# Editing a nanobody against ribosomal protein bS6

The surface covered by this nanobody lay where a helix runs alongside a beta strand in the small ribosomal subunit protein bS6 of Trichormus variabilis. The helix presented a mix of acidic, amide and hydrophobic side chains, while the strand offered backbone groups for hydrogen bonding.

Target sequence: MSTVYETLYILRPDLTDEQVELAIAKYQNLLQEQGATDIEVQNRGKRRLAYEIKKQRDGFYVQFNYNAPGKAIAILERAMRLSEEVIRYLTVKQEVTKEKEDKVAVTA

Starting nanobody: EVQLVESGGGVVQPGGSLRLSCAASGFEIDNSGMYWYRQAAGIERELIASIGRKDNIEYVDSVKGRFTISRDNSENTMYLQMNSLRAEDTGLYYCAAYRRLSKYGTVTRLRIYWGQGTLVTVSS

Modelled complex:
Amino acid sequence: MSTVYETLYILRPDLTDEQVELAIAKYQNLLQEQGATDIEVQNRGKRRLAYEIKKQRDGFYVQFNYNAPGKAIAILERAMRLSEEVIRYLTVKQEVTKEKEDKVAVTA
Amino acid sequence: EVQLVESGGGVVQPGGSLRLSCAASGFEIDNSGMYWYRQAAGIERELIASIGRKDNIEYVDSVKGRFTISRDNSENTMYLQMNSLRAEDTGLYYCAAYRRLSKYGTVTRLRIYWGQGTLVTVSS
């Protein structure tokens, strides 16, 4: 049984491009080992985004969209929490949309 | 379906040579960045060699002068020639492909494919 998730994470801004690529590969491989499928990766680049007044959120922003069993999320987030390179992460379960039903209605 | 299949690993004495192959199917390697990684026991997987879409080649210092990455687009296969092997080269060797799917401004959509790995053992 699997569900659609989106994980956005922020890597330290002082990483080299090579270190960013290694981090992306590490977490993508971890998800794949845990049964994730259809893993889509967006390297959103180094960003200075809107931040809380007292806390900077500069860094490399990477987004994963994937299908996975729920246990994969816990394993991924634990690895990110224990890492030295990930400063923030957020996983959101994607809600089932009317997308499938709209497609059926169009073909009918 | 995209697949990467490594081969050519084995047991070799220090100072010996091996040639690894990474056969790709489901995409053309000439449009992808291709990478060799290795993983020794108890260590995270590390990048050791890369060949970019424009054939720009890079190595980590520990393998420079000893390892040579190449690709044969007609066979859709990447290679790693490993010479002067040392005990610290022992590990599981993976190939990977970074495929860019699209780009909008600074945002690059990509997908990373991994092989299953081929074991290299360097022992006296």
């Amino acid at each position: 049984m699997s569900t659609v998730y989106e994980t956005l994470y922020i890597l330290r801004p002082d990483l080299t491009d090579e270190q960013v690529e290694l981090a992306i590969a590490k977490y993508q491989n971890l998800l794949q080992e845990q049964g994730a499928t259809d893993i889509e990766v967006q390297n959103r680049g180094k960003r200075r985004l809107a931040y809380e007044i007292k806390k900077q959120r500069d860094g490399f922003y990477v987004q994963f969209n994937y299908n996975a069993p729920g246990k994969a999320i816990a394993i991924l987030e634990r690895a990110m929490r224990l890492s030295e390179e990930v400063i923030r992460y957020l996983t959101v379960k994607q809600e089932v949309t009317k997308e499938k039903e709209d497609k059926v209605a169009v073909t009918a | 379906e995209v697949q990467l299949v490594e081969s050519g690993g084995g047991v070799v004495q220090p100072g010996g040579s091996l040639r690894l192959s990474c056969a790709a199917s489901g995409f053309e390697i000439d449009n992808s960045g291709m990478y060799w990684y290795r993983q020794a026991a108890g260590i995270e997987r590390e990048l050791i060699a890369s060949i970019g879409r424009k054939d720009n080649i890079e190595y980590v210092d520990s393998v420079k002068g000893r390892f040579t990455i190449s690709r044969d687009n007609s066979e859709n296969t990447m290679y790693l020639q490993m010479n002067s092997l040392r005990a610290e080269d022992t590990g599981l060797y993976y190939c990977a492909a970074y495929r860019r799917l699209s780009k909008y401004g600074t945002v690059t959509r990509l997908r990373i494919y991994w092989g299953q790995g081929t074991l290299v053992t360097v022992s006296s």

Residues are numbered sequentially along each chain, not by an antibody scheme. The site spanned target E18 to Q32 on the helix, I39 in a loop, and V41 to G45 on the strand. At the start, the nanobody's third binding loop, CDR3, paired with the strand and reached onto the helix, which framework residues also touched.

Every structure and binding outcome here was computed, with no experimental affinity measurement behind it. Each design was compared with the best one so far, called the reference.

Design 1. The edit was V107→I in CDR3, and predicted binding held about steady. Isoleucine rested against target Q42 and R44 just as valine had, although binder R111 lost its hydrogen bond to the backbone of target I39. Both side chains are hydrophobic and branch near the backbone, and the extra carbon seemed to add little. The starting nanobody remained the reference.

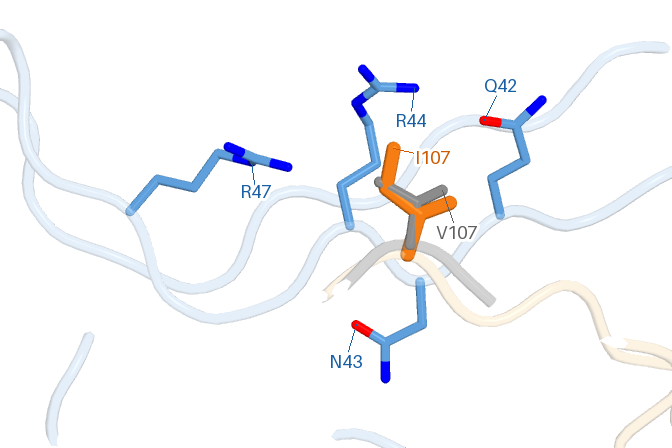
V107→I beside target Q42, N43 and R44, with the old side chain in gray, the new one in orange and target residues in blue. Dashes in these pictures mark polar contacts in a single prediction; the text counts only contacts that most of the models share.

Design 2. Versus the reference, the CDR3 combination V107→Q, L110→W and R111→Y was predicted to bind worse. The original residues had followed the strand, with V107 against target Q42 and R44, L110 paired with target V41, and R111 bonded to target I39. The variant could not be placed reliably. Added polarity or bulk may have disturbed the pairing, but no single edit could be blamed, and none was kept.

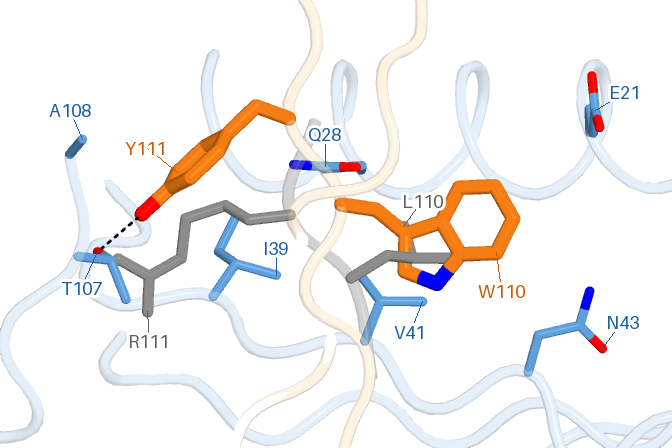
L110→W and R111→Y, with target residues including E21, Q28, I39, V41 and N43.

Design 3. Following V107→D, the target was expected to be bound less well than by the reference. Valine's contacts with target Q42 and R44 gave way to an uncertain binding position. An acid beside an arginine might look attractive, but valine probably used the carbon-rich stems of those side chains, which a short, charged aspartate would cover poorly. Valine stayed.

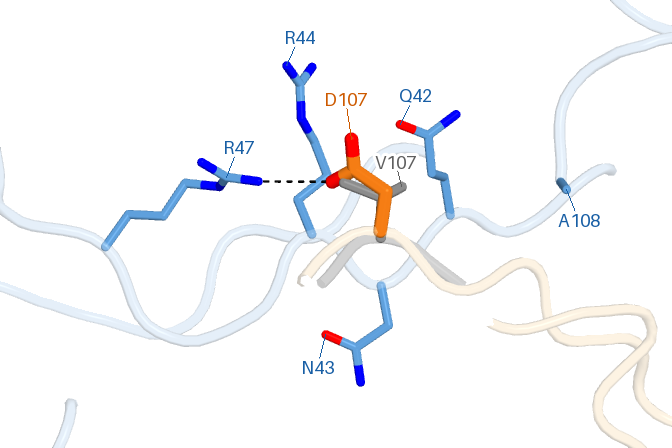
V107→D, with target residues including Q42, N43, R44 and R47.

Design 4. This design tried L110→Y in CDR3, and modelled binding rose. Tyrosine kept leucine's packing and backbone hydrogen bond with target V41, and also reached the helix, touching target I24 and hydrogen bonding to E21. Its longer, hydroxyl-tipped side chain apparently bridged strand and helix. Elsewhere, binder T106 gained a bond to the backbone of target R44, and binder L101 and R111 met target E40, while some contacts with target E21, I39 and Q42 fell away. This became the reference.

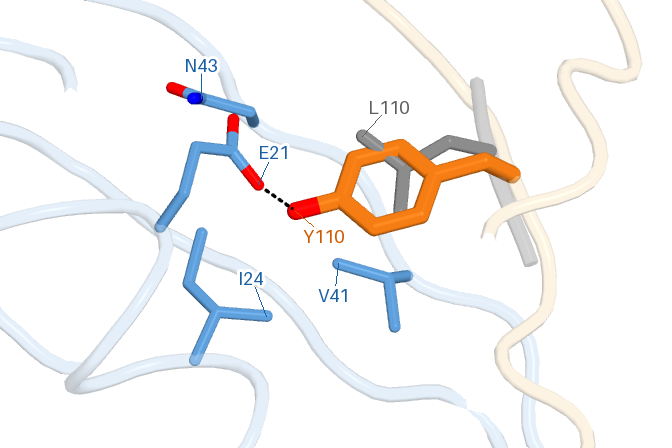
L110→Y among target E21, I24, V41 and N43.

Design 5. Against the new reference, L101→D in CDR3 bound far worse in the prediction. Leucine had leaned on target E40, whereas the aspartate variant had no dependable placement. Putting a negative charge beside that glutamate plausibly traded packing for repulsion, and the edit was dropped.

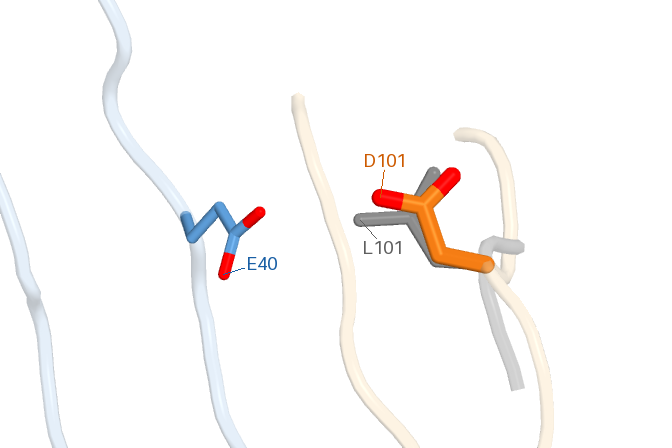
L101→D near target E40, with the variant laid onto the earlier design's pose.

Design 6. After I112→L in CDR3, the target was predicted to be bound far more weakly. Isoleucine had lain against target Q28 and hydrogen bonded to it through its own backbone. With leucine, no trustworthy arrangement of the complex emerged. The two residues are isomers, so shape seemed to matter here beyond hydrophobicity alone. The reference kept isoleucine.

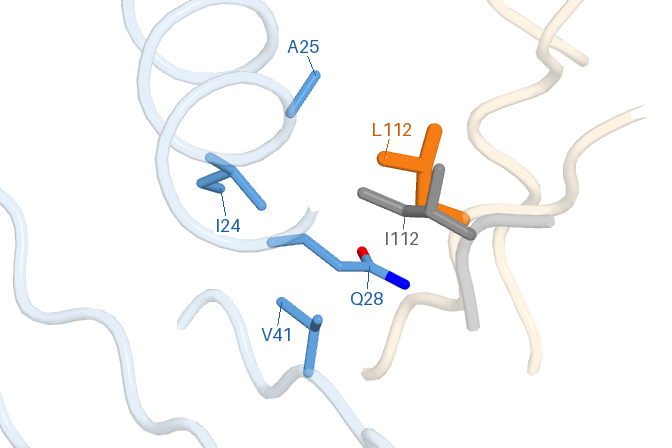
I112→L with target I24, A25, Q28 and V41.

Design 7. With Y98→F tried in CDR3, computed binding improved. Tyrosine had only grazed target E21 and A25, while phenylalanine settled against both. Removing the hydroxyl probably let the ring fit more closely on the helix. Binder Y35 also gained a hydrogen bond to target E21, and the design advanced even though binder E58 came near the like-charged target E18. The reference now carried F98 and Y110.

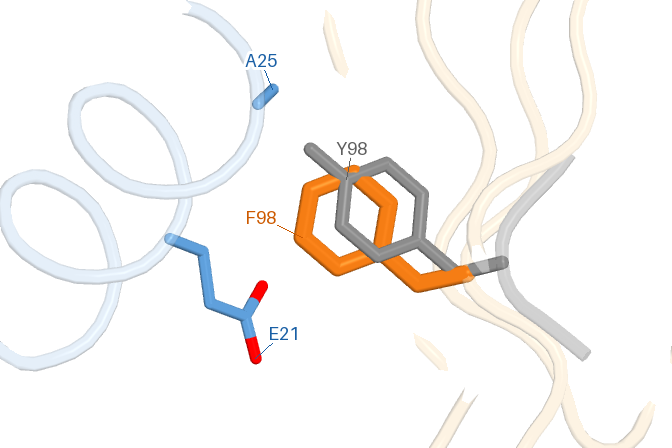
Y98→F next to target E21 and A25.

Design 8. Compared with that reference, L101→I, Y110→H and I112→V together gave far worse predicted binding. Binder position 101 lost its faint touch on target E40. Histidine preserved the strand contacts with target V41 and N43, and valine still met A25 and Q28, but neither reached target I24 as their predecessors had. The hydrogen bonds from binder 112 to target Q28 and from binder T106 to target R44 also vanished. Smaller side chains may have left the helix poorly covered, though their separate effects were unresolved. All three edits were discarded.

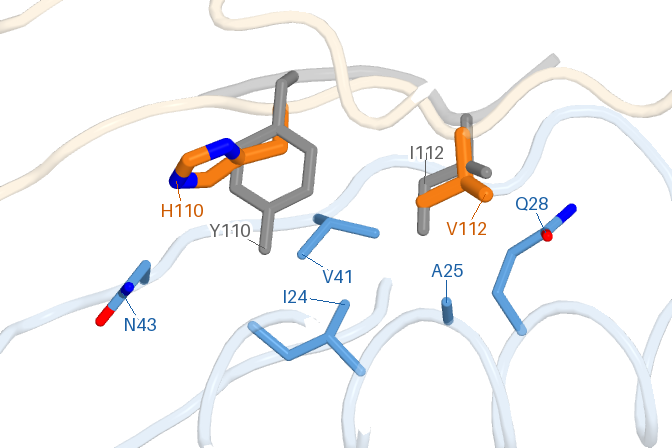
Y110→H and I112→V with target I24, A25, Q28, V41 and N43.

Design 9. Following Y35→R in CDR1, with V107→Y and T108→V in CDR3, expected binding fell far below the reference. Y35 had contacted target E21 and L22, V107 had rested on target Q42 and R44, and T108 had paired backbone to backbone with target N43. The variant's position on the target was uncertain. Altering helix and strand contacts together may have unsettled both, and the reference stood.

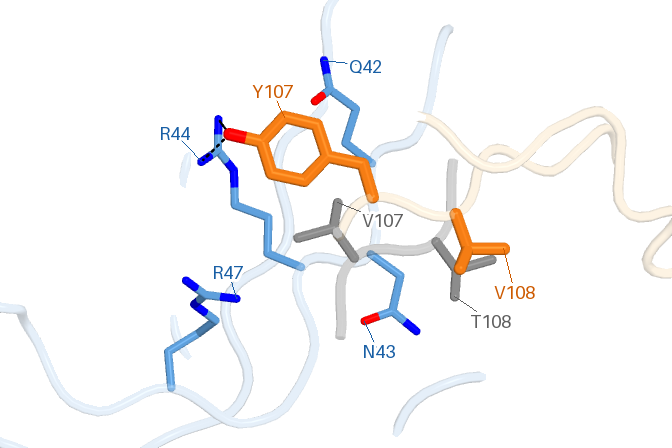
V107→Y and T108→V alongside target Q42, N43, R44 and R47.

Design 10. This design tried G33→S in CDR1 with Y110→L and I112→F in CDR3, and predicted binding rose. Serine hydrogen bonded to target E21, where glycine had made no lasting contact. Leucine retained the pairing with target V41 but gave up I24 and N43. Phenylalanine covered target A25, Q28 and N29, without isoleucine's I24 contact or backbone bond to Q28. Binder W114 switched its hydrogen bond from target Q28 to Q32, and binder Y35 and R45 lost theirs to target E21 and N29. The new polar contact and a broad ring on the helix could both have helped, but neither was tested alone. All three edits entered the reference.

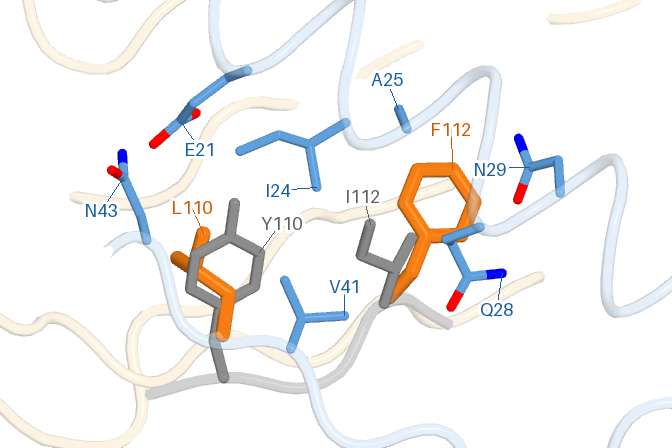
I112→F and Y110→L with target E21, I24, A25, Q28, N29, V41 and N43.

Design 11. Versus this reference, R53→K and N56→K in CDR2 plus L110→I were modelled to bind far worse. R53 had formed a salt bridge with target E21 and N56 had brushed target E18, yet neither lysine held a contact. Isoleucine kept the pairing with target V41 and added I24, while binder F98 lost touch with target A25. Positive charge near the acidic patch was apparently not enough, though the cause could not be assigned to one edit. None was retained.

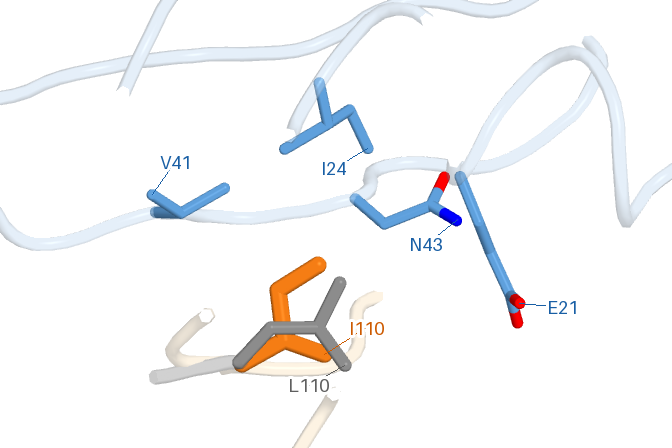
L110→I with target E21, I24, V41 and N43.

Design 12. After Y35→W, T106→Y and F112→H, the target was expected to be bound far less well. In the reference, Y35 lay on target L22, T106 bonded to the backbone of target R44, and F112 covered target A25, Q28 and N29. No reliable complex was found for the variant. Crowding by the larger rings, or a more polar ring on the helix, were possible causes. The reference was unchanged.

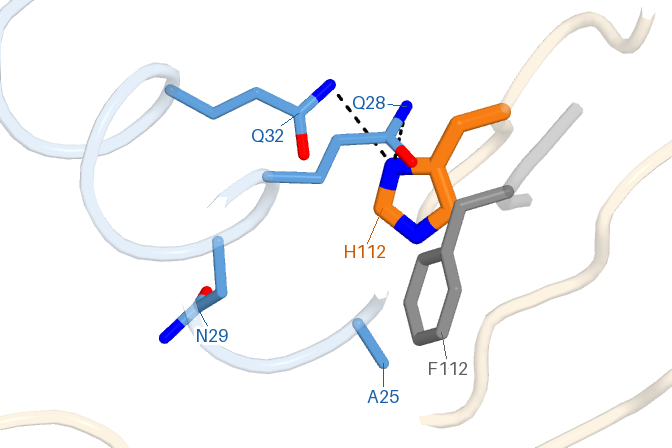
F112→H beside target A25, Q28, N29 and Q32.

Design 13. The edit was G52→S in CDR2, and computed binding stayed about level. Glycine had no consistent partner, whereas serine touched target E18 and hydrogen bonded to it. The new bond may only have repaid the cost of taking those polar groups out of water. The edit was not carried forward.

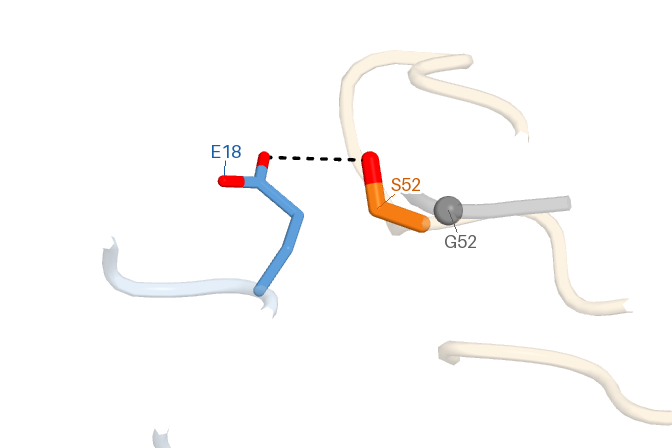
G52→S near target E18.

Design 14. Relative to the reference, R53→K alone was predicted to bind about equally well. Lysine kept arginine's salt bridge with target E21, so either positive side chain seemed to serve. This suggested that the loss in design 11 came from the other edits or from the combination. Arginine remained in the reference.

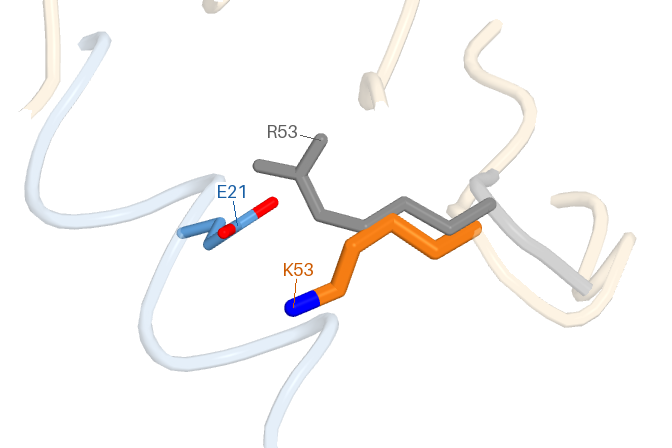
R53→K near target E21.

Design 15. Following V107→T, L110→Y and F112→L, modelled binding was far worse than the reference's. Threonine kept valine's contacts with target Q42 and R44. Tyrosine held target V41 and added contacts with N43 and E21, including a hydrogen bond to the latter. Leucine at 112 touched target A25 and Q28 but no longer N29. Binder Y35 also reached target A25, and binder R45 gained a hydrogen bond to target N29 and a salt bridge with E33. These mostly added contacts did not explain the result, although leucine at 112 had also fared badly in design 6. The edits were set aside.

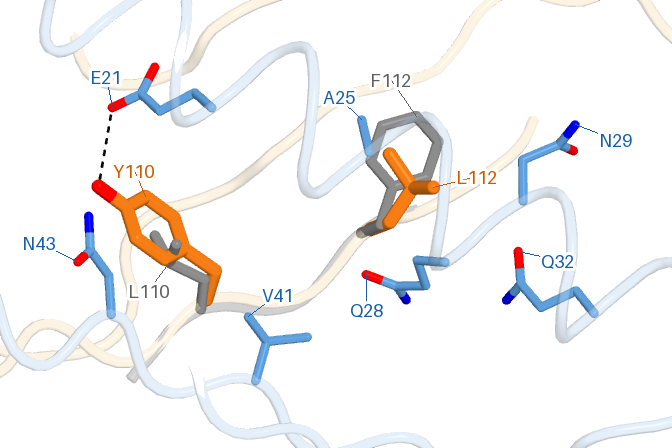
L110→Y and F112→L with target E21, A25, Q28, N29, Q32, V41 and N43.

Design 16. This design tried F98→V, L110→W and F112→W, and predicted binding dropped steeply. F98 had covered target E21, I24 and A25, L110 had paired with target V41, and F112 had lain across target A25, Q28 and N29. The variant could not be positioned with any certainty. Shrinking one side chain while enlarging two others probably spoiled the fit, and the reference was retained.

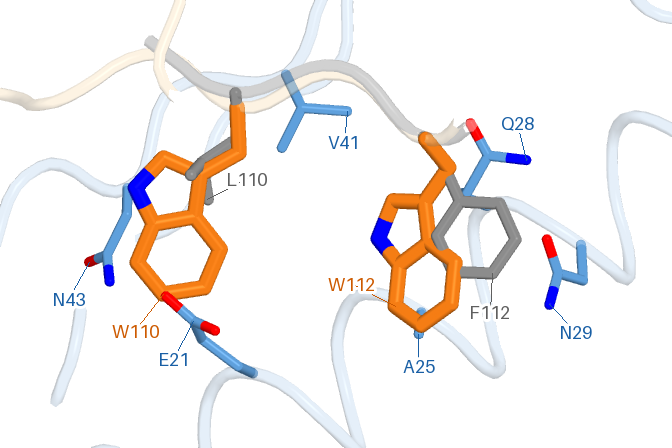
F112→W and L110→W with target E21, A25, Q28, N29, V41 and N43, the variant laid onto the earlier design's pose.

The best overall was design 10, which had a confidently modelled interface and was predicted to bind far better than the start. It differed from the start by G33→S, Y98→F and I112→F, position 110 having returned to leucine.

Final nanobody: EVQLVESGGGVVQPGGSLRLSCAASGFEIDNSSMYWYRQAAGIERELIASIGRKDNIEYVDSVKGRFTISRDNSENTMYLQMNSLRAEDTGLYYCAAFRRLSKYGTVTRLRFYWGQGTLVTVSS

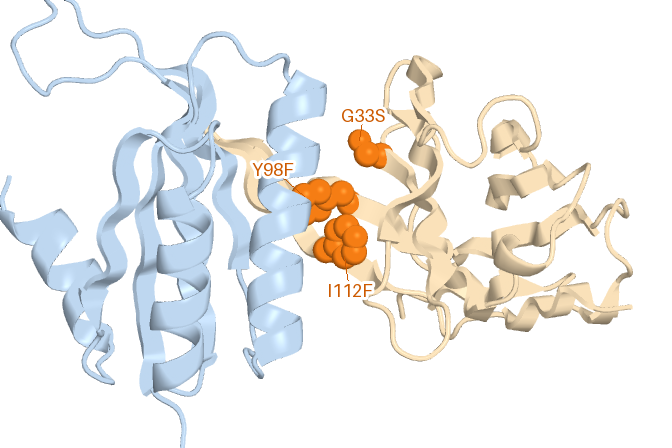
The whole final complex, with the target in pale blue, the binder in pale orange and side chains that differ from the start as orange spheres.

Along the target's strand, the predictions favored a binder that paired backbone to backbone, through T108 with target N43 and L110 with target V41, supported by a bond from T106 to target R44. Valine or isoleucine suited binder position 107. Position 110 took leucine in the best design, although tyrosine did better in the starting background.

On the helix, they favored phenylalanine at binder position 98 and, as part of a combined change, at 112, together covering the face from target E21 to N29. Binder Y35 and L47 covered target L22, and W114 met target N29 and Q32. Target E21 was matched by a small hydrogen bond donor at binder position 33 and a positive side chain at 53.

The predictions argued against aspartate at binder positions 101 and 107 and against leucine at 112. Tryptophan at 110 was also suspect, though it appeared only alongside other edits. Extra contacts alone did not ensure better predicted binding, which seemed to depend on side chains fitting the helix while the strand pairing held.